Side-chain preferences of a minibinder against a TNase-like protein

A phenylalanine carried on a loop marked one part of the site on the target, a TNase-like domain-containing protein from Chloroflexota. Elsewhere the site offered two tryptophans, several acidic residues and a pair of adjacent arginines. All structures and binding effects described here were predicted by computer, not measured.

Target sequence: MTMRYALIVLLLSLLACHSGESRVLTSEPCQTTLCCTACRPVTVGKTIDGDTIDSNEGRIRLFGIDAPEIGEPCYGEAKTELRKLSGNRIRVEEGPRSTDNFQRLLYYAYTESGESIDEHLIAKGLAEAWRRDGQHKDHLISVQKLSLRSEKGCLWK

Starting binder sequence: QVLPPAIREAAENRVRDYEIVVNGGGSPEALAEKHRAAERLPPGYTAEDVAEDMAALEEDERLRQQ

In silico complex, binder last:
């Protein structure tokens, strides 16, 4: 137990030093949105669906959400919005696991300016929050509860 | 109280895909379908998540019959 905690604390402290710093951007401040302006940038390309996008590092699966699959209601809307938010570059933050059984990279995703893509998709009613684990689970669930009460999003209708 | 239609459909699809993952296989075609079903599921979706989805679907059905 103690040796495992010592290793975890060391790794978390290194991540906290790099990932915890937030800076106010002149054009789009992150006052109420989950934000990471210091997260590592990644070049992205083809959008696969509302929670999956190709990158120069491999295929990224957004960790904090579950978006509609092809053939499900709201699939096209979610895919289009992810494409718009991503542009050519995103920022990535590791969650509790780095890859899945398909070698997809598991990241929380942020716009180039640092605004959470996972949160944006949930807030617009285009994805559900992943509720089992992850360091942003409780926040993303709270965003979904607010969005659901609005009854405006595609998934909430 | 009742689930929005898209949310209900998503839960039904996850339960179905999980059943394909745990029961599928044999032929090369069946193994390919098992692989696709597993890829559609959220990363880390387990038997606990299936039970939660099934419980939500059962409660939704109960509410619709009131």
């Amino acid at each position: 137990m103690t040796m495992r905690y010592a290793l975890i604390v060391l790794l978390l402290s290194l991540l906290a030093c790099h990932s915890g710093e937030s800076r106010v951007l002149t054009s789009e401040p992150c006052q109420t949105t989950l934000c990471c302006t210091a997260c590592r940038p990644v070049t992205v390309g083809k959008t696969i669906d509302g929670d999956t996008i190709d990158s120069n590092e491999g295929r990224i699966r957004l960790f904090g959400i579950d978006a509609p699959e092809i053939g499900e209601p709201c699939y096209g809307e979610a895919k289009t919005e992810l494409r718009k938010l991503s542009g050519n570059r995103i920022r990535v933050e590791e969650g509790p696991r780095s890859t899945d059984n398909f070698q997809r990279l598991l990241y929380y995703a942020y716009t180039e300016s640092g605004e959470s893509i996972d949160e944006h998709l949930i807030a617009k009613g285009l994805a559900e929050a992943w509720r089992r684990d992850g360091q942003h689970k409780d926040h993303l669930i709270s965003v979904q509860k607010l969005s659901l009460r609005s009854e405006k999003g595609c998934l909430w209708k | 109280q009742v689930l929005p239609p898209a949310i209900r459909e998503a839960a039904e699809n996850r339960v179905r895909d999980y059943e394909i993952v745990v029961n599928g296989g044999g032929s090369p075609e069946a193994l390919a379908e098992k692989h696709r079903a597993a890829e559609r599921l959220p990363p880390g979706y387990t038997a606990e998540d299936v039970a939660e989805d099934m419980a939500a679907l059962e409660e939704d059905e109960r509410l619709r019959q009131q």

The binder had 66 residues and three helices. Each design applied two swaps to the baseline, meaning the best design up to that point, and every swap refers to a binder position.

The first design combined P4E and A6R. Pro4, just before helix 1, had rested on target Trp156, and Ala6 on target Pro73 and Leu155. Predicted affinity fell sharply, and no reliable binding pose emerged. Charged side chains probably suited this nonpolar patch poorly, though either swap could have been responsible.

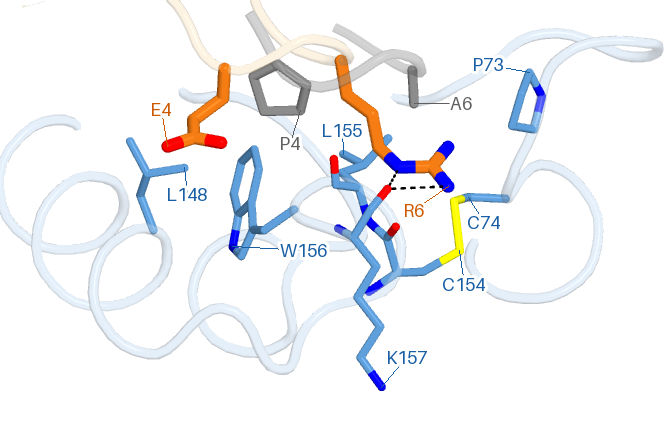
P4E and A6R are shown with old side chains in gray, new ones in orange and target residues, including Pro73, Leu155 and Trp156, in blue. Each close-up shows one of several predicted models, with close polar atoms joined by dashes; the discussion ignores those that don't recur across predictions.

A6Q changed the same alanine, while N13H replaced a helix 1 asparagine hydrogen-bonded to target Glu72. The design scored far below the baseline and could not be placed with confidence. Glutamine may have crowded the alanine's niche, or histidine may have missed the hydrogen bond.

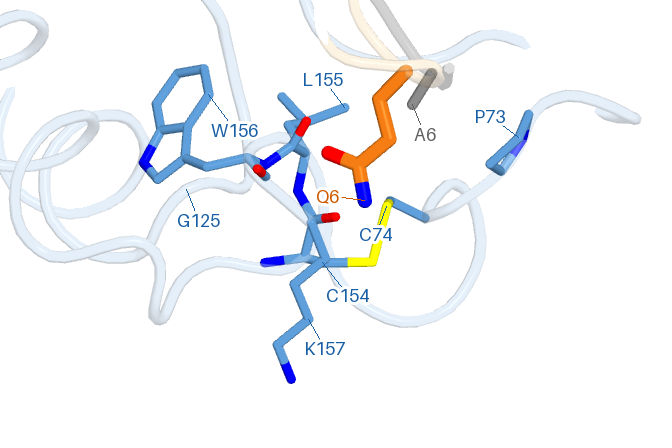
A6Q is laid onto the earlier pose beside target Pro73 and Leu155.

I7M was paired with T46D. Ile7 in helix 1 had touched target Glu128, Leu155 and Trp156, and Thr46, in the loop before helix 3, had hydrogen-bonded to target Arg132. Predicted affinity rose, and both swaps entered the baseline. Met7 lay against Glu128 and Trp156, whereas Asp46 made no lasting contact. Flexible methionine may have fitted better than branched isoleucine, but the contacts alone did not explain the gain.

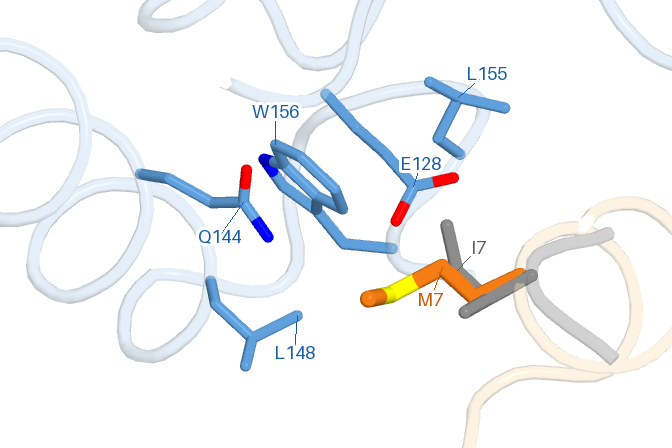
I7M is shown with target Glu128, Leu148, Leu155 and Trp156.

Next came N13L and E39V. Asn13 had bonded to target Glu72, while Glu39 in helix 2 had leaned on target Phe102 and formed a backbone hydrogen bond with target Arg104. The pair was predicted to be strongly deleterious, leaving the pose uncertain. Leucine's side chain cannot donate a hydrogen bond and valine favors helices less than glutamate, so both were plausible causes.

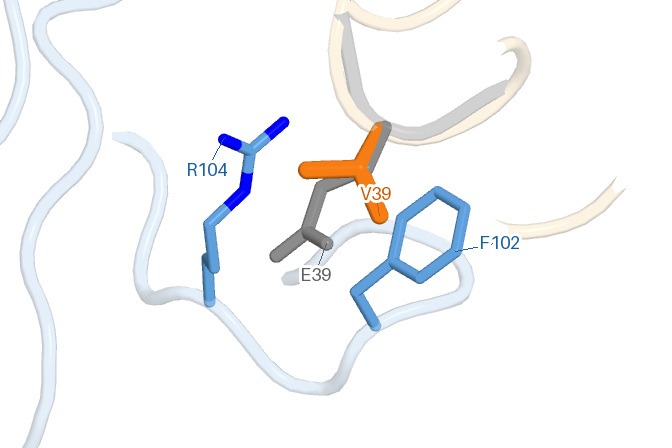
E39V is superimposed on the earlier pose near target Phe102 and Arg104.

M7F altered the methionine lying against target Glu128 and Trp156, and D53T removed a helix 3 aspartate salt-bridged to target Arg131. Predicted affinity dropped steeply, with no dependable pose. A rigid ring may not have fitted where methionine could bend, or the lost charge may have mattered.

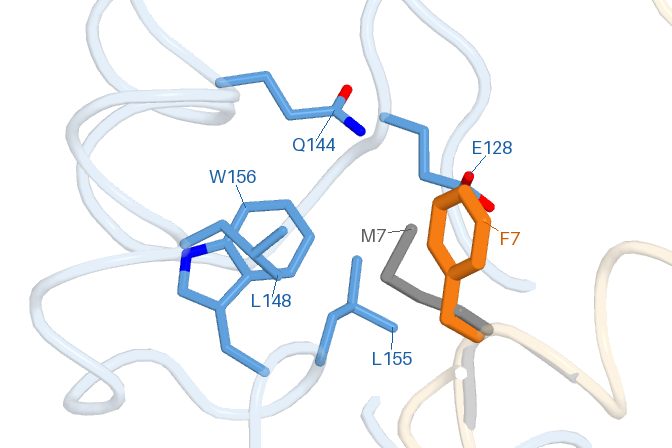
M7F is laid onto the earlier pose among target Glu128, Leu148 and Trp156.

V2T and D49A followed. Val2, near the amino terminus, had no stable partner, while Asp49 in helix 3 had touched target Trp130 and formed a salt bridge with target Arg132. This design scored above the baseline and replaced it. Thr2 remained unengaged, and Ala49 sat against Arg132, which now paired with binder Glu48 and Glu52. A small side chain may have let that arginine settle between the glutamates, although the two swaps were not tested separately.

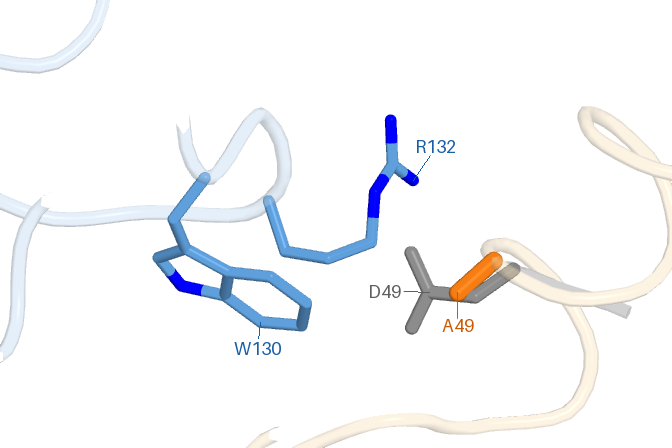
D49A is shown beside target Trp130 and Arg132.

A38L enlarged a helix 2 alanine touching target Phe102, and E52S replaced the helix 3 glutamate bridging target Arg131 and Arg132. A large fall in predicted affinity resulted. Leu38 reached target Asn101 as well as Phe102, but Ser52 held no partner, and binder Met7 lost a contact it had by then gained with target Leu148. The missing salt bridges probably outweighed any added packing.

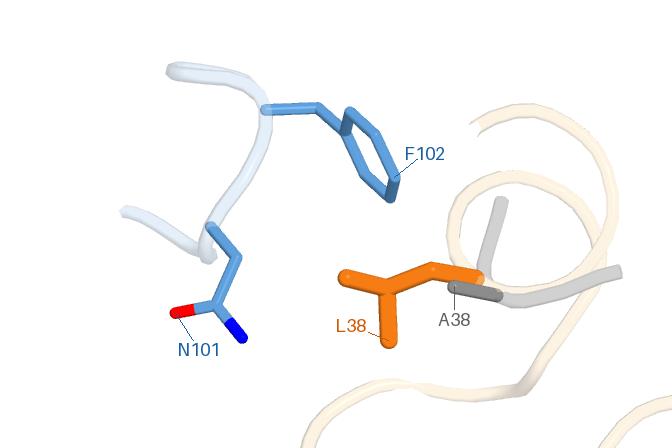
A38L appears next to target Asn101 and Phe102.

R14Q came with G44V. Arg14 in helix 1 had formed salt bridges with target Asp66 and Glu128, and the loop residue Gly44 had only grazed target Arg97 and Trp130. The design scored far below the baseline and lacked a convincing pose. Neutral glutamine could not replace those charge pairs, and valine may have strained a turn that glycine allowed.

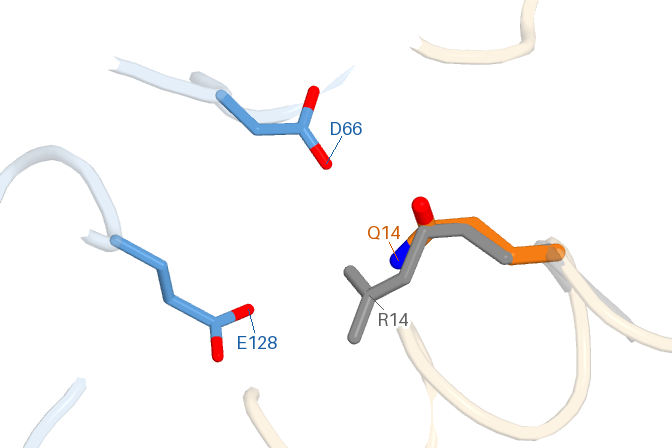
R14Q is overlaid on the earlier pose with target Asp66 and Glu128.

E39Y and L41Q changed the glutamate on target Phe102 and a loop leucine that brushed target Arg104. Together they were predicted to be highly deleterious. No trustworthy pose was available to explain why, but offering the phenylalanine an aromatic neighbor was not sufficient in this pairing.

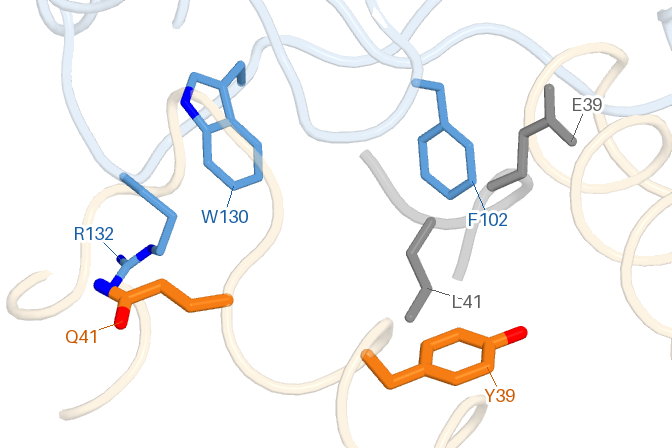
E39Y and L41Q are laid onto the earlier pose with target Phe102, Trp130 and Arg132.

A10K lengthened a helix 1 alanine that had scarcely reached target Glu72 and Glu128, while E39M again replaced the glutamate on target Phe102. The combination was predicted to be roughly neutral and was not carried forward. Lys10 formed salt bridges with target Asp66 and Glu72, touched Pro68 and hydrogen-bonded to the Ala67 backbone. Met39 kept Phe102 and added target Arg104. However, binder Pro43 lost target Asp100, and binder Glu52 lost its bridge to target Arg131, which may have canceled the gains.

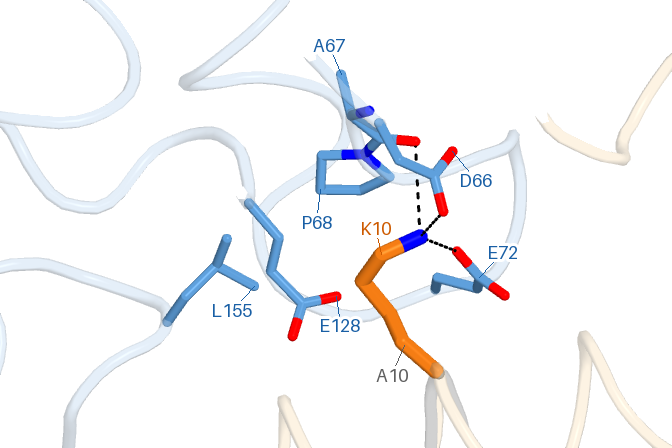
A10K is shown among target Asp66, Ala67, Pro68 and Glu72.

R40A shortened a helix 2 arginine lying against target Glu69, and E52I replaced the partner of target Arg131 and Arg132. Predicted affinity fell a long way, and the binder's placement became unreliable. As with serine, removing the charge at position 52 was a likely contributor.

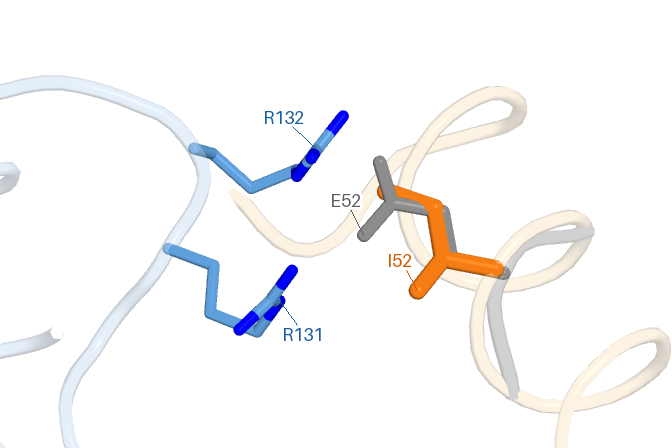
E52I is superimposed on the earlier pose by target Arg131 and Arg132.

E9Q accompanied P43M. Glu9 in helix 1 had touched target Pro73, while the loop residue Pro43 had nestled against target Arg61, Asp100 and Leu106, with a backbone hydrogen bond to Arg97. The result scored far below the baseline. Gln9 kept its contact, and Met43 exchanged Asp100 and Arg97 for target Phe63 and Trp130. Binder Ala38 and Glu52 also lost target Phe102 and Arg131, respectively, suggesting that a longer residue in the loop had shifted the binder.

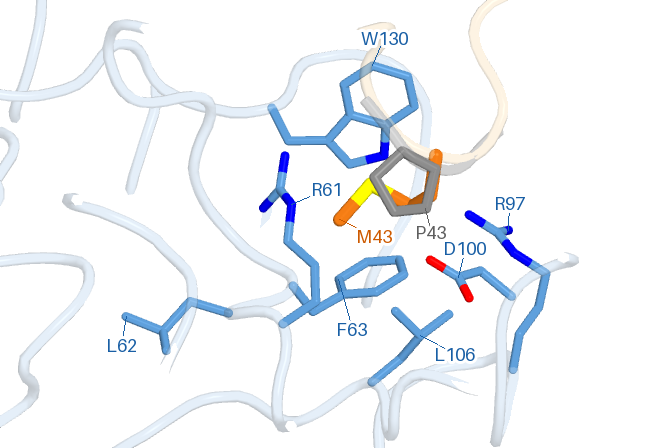
P43M is shown with target Arg61, Phe63, Arg97, Asp100, Leu106 and Trp130.

E9V revisited the glutamate on target Pro73, and H35R replaced a helix 2 histidine resting on target Phe102. These swaps were predicted to be severely deleterious, and no pose was well supported. Losing the histidine ring, or placing a branched valine in helix 1, could have been the cause.

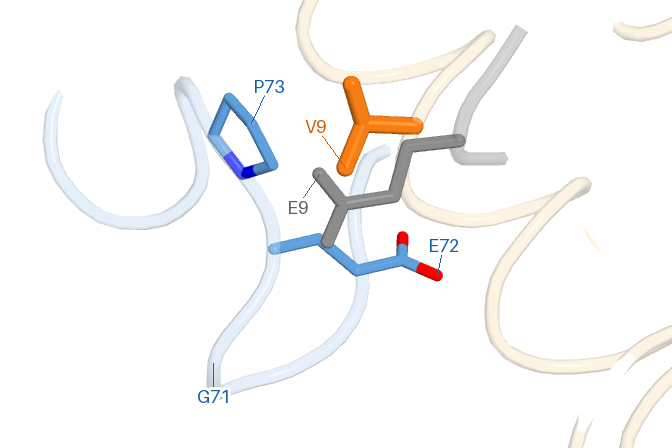
E9V is laid onto the earlier pose near target Gly71, Glu72 and Pro73.

A10Y and E52R changed the alanine just within reach of target Glu72 and Glu128 and the glutamate paired with the two target arginines. Predicted affinity fell heavily. Tyr10 met target Pro68, Glu72 and Leu155 and hydrogen-bonded to the Pro73 backbone, but Arg52 only skimmed target Arg131 and Arg132. The latter now touched binder Asp46 instead of Ala49. Repulsion between like charges probably overrode whatever the tyrosine added.

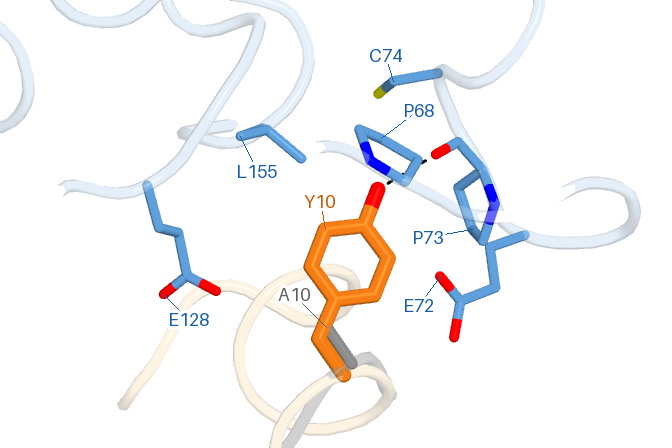
A10Y appears among target Pro68, Glu72, Pro73 and Leu155.

E29A, at a helix 2 position with no regular target contact, was combined with H35R at the histidine on target Phe102. The design scored far below the baseline, without a credible pose. Since both designs containing Arg35 fared alike, that swap became the likelier cause, perhaps because a compact ring suited the phenylalanine better.

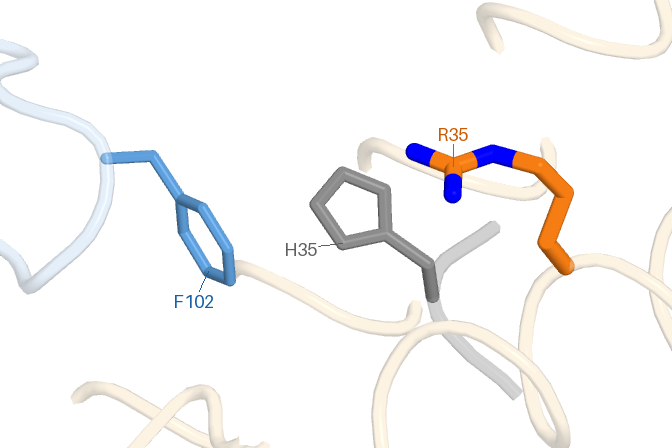
H35R is shown beside target Phe102.

E39G removed a side chain from the contact with target Phe102, while A49W enlarged the alanine against target Arg132. The predicted effect was strongly deleterious, and the pose was unresolved. Glycine may have loosened helix 2, and tryptophan may have been too bulky beside the arginine.

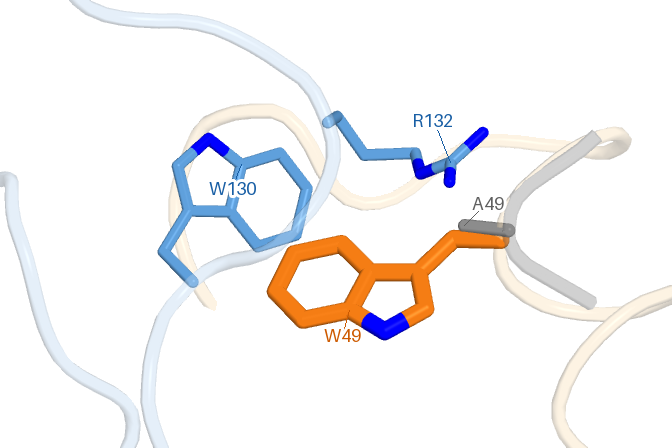
A49W is overlaid on the earlier pose near target Trp130 and Arg132.

A38V and P43Y replaced the alanine on target Phe102 and the proline against target Arg61, Asp100 and Leu106. Predicted affinity declined sharply. Val38 retained its contact, and Tyr43 gained hydrogen bonds to target Trp130 and the Phe63 backbone but gave up Asp100 and the backbone bond to Arg97. Binder Ala49 also parted from target Arg132. As with methionine, the new contacts seemed a poor substitute for proline's compact shape.

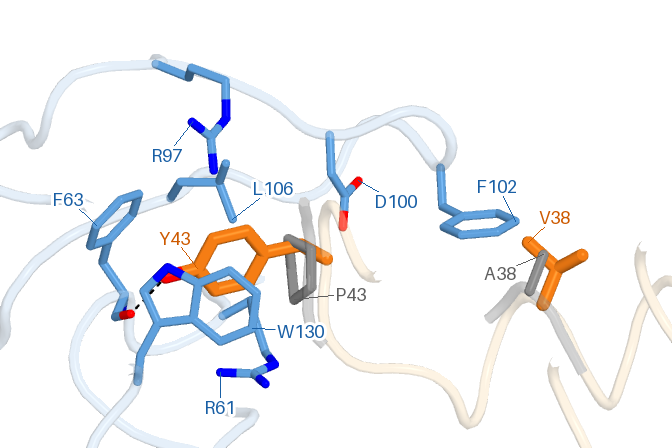
P43Y and A38V are shown with target Arg61, Phe63, Phe102 and Trp130.

A49D restored aspartate in place of the alanine touching target Arg132, and V50F enlarged its helix 3 neighbor, which had no stable target partner. This scored far below the baseline. Asp49 regained its salt bridge, Phe50 stayed unengaged, and binder Pro43 lost target Asp100. The result fitted a preference for alanine at position 49, though phenylalanine could also have disturbed the binder's own packing.

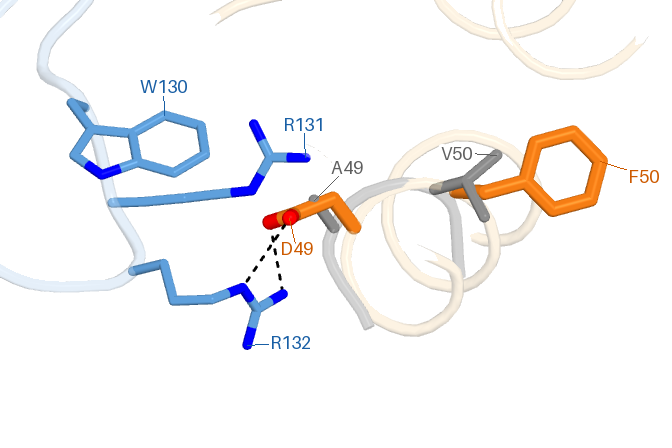
A49D and V50F appear near target Trp130, Arg131 and Arg132.

P5Q changed a helix 1 proline that lightly touched target Lys157, and A49E again replaced the alanine on target Arg132. Predicted affinity fell steeply. Gln5 remained marginal, while Glu49 touched target Trp130 and bridged to Arg132. Elsewhere, binder Glu9 lost target Pro73, and binder Pro43 lost target Arg97 and Asp100. An acid at position 49 may have gained its salt bridge at the expense of the loop's fit.

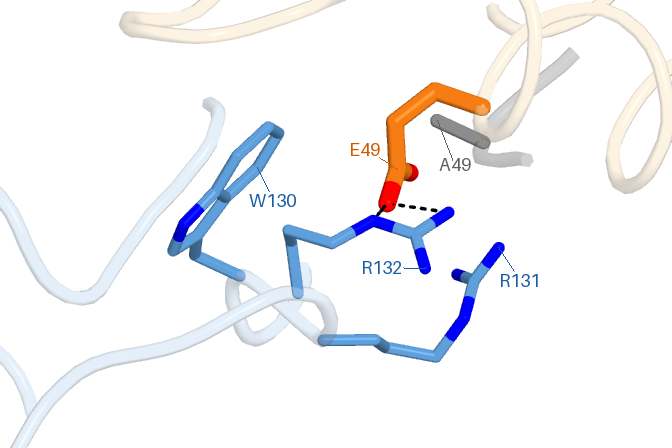
A49E is shown beside target Trp130, Arg131 and Arg132.

The best design overall carried V2T, I7M, T46D and D49A. It scored far above the starting binder, and its interface was predicted with confidence.

Final binder sequence: QTLPPAMREAAENRVRDYEIVVNGGGSPEALAEKHRAAERLPPGYDAEAVAEDMAALEEDERLRQQ

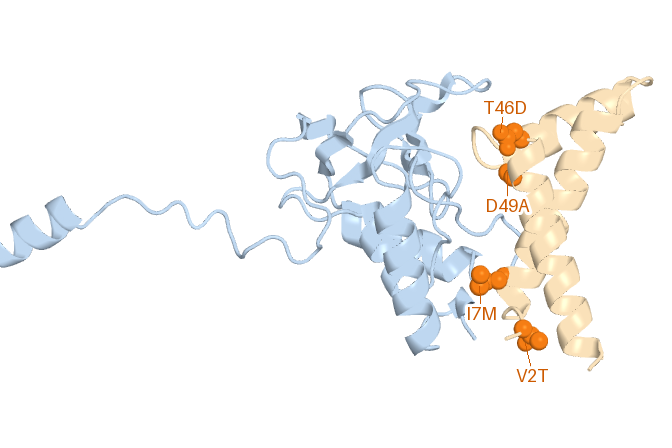
The whole final complex is shown with the target in pale blue, the binder in pale orange and the V2T, I7M, T46D and D49A side chains as orange spheres.

Because swaps came in pairs, the preferences at single positions remained inferences. At the start of the binder, the predictions favored compact Pro4 and Ala6 and a flexible, nonpolar Met7 against the target patch of Pro73, Leu148, Leu155 and Trp156. Further along helix 1, they favored a hydrogen-bonding Asn13 for target Glu72 and a positive Arg14 for target Asp66 and Glu128. Target Phe102 was best served by His35, a small Ala38 and a long, unbranched residue at position 39. In the following loop, Pro42 lay on target Asp66 and Trp130, and Pro43 was preferred against target Arg61, Asp100 and Leu106. Facing target Arg131 and Arg132, the favored arrangement was a small Ala49 between acidic Glu48 and Glu52.

The predictions argued against removing the charge at binder positions 14 or 52, placing arginine at 35, or enlarging 6, 38, 43 or 49. Added contacts at one position brought no predicted benefit when established ones were lost elsewhere.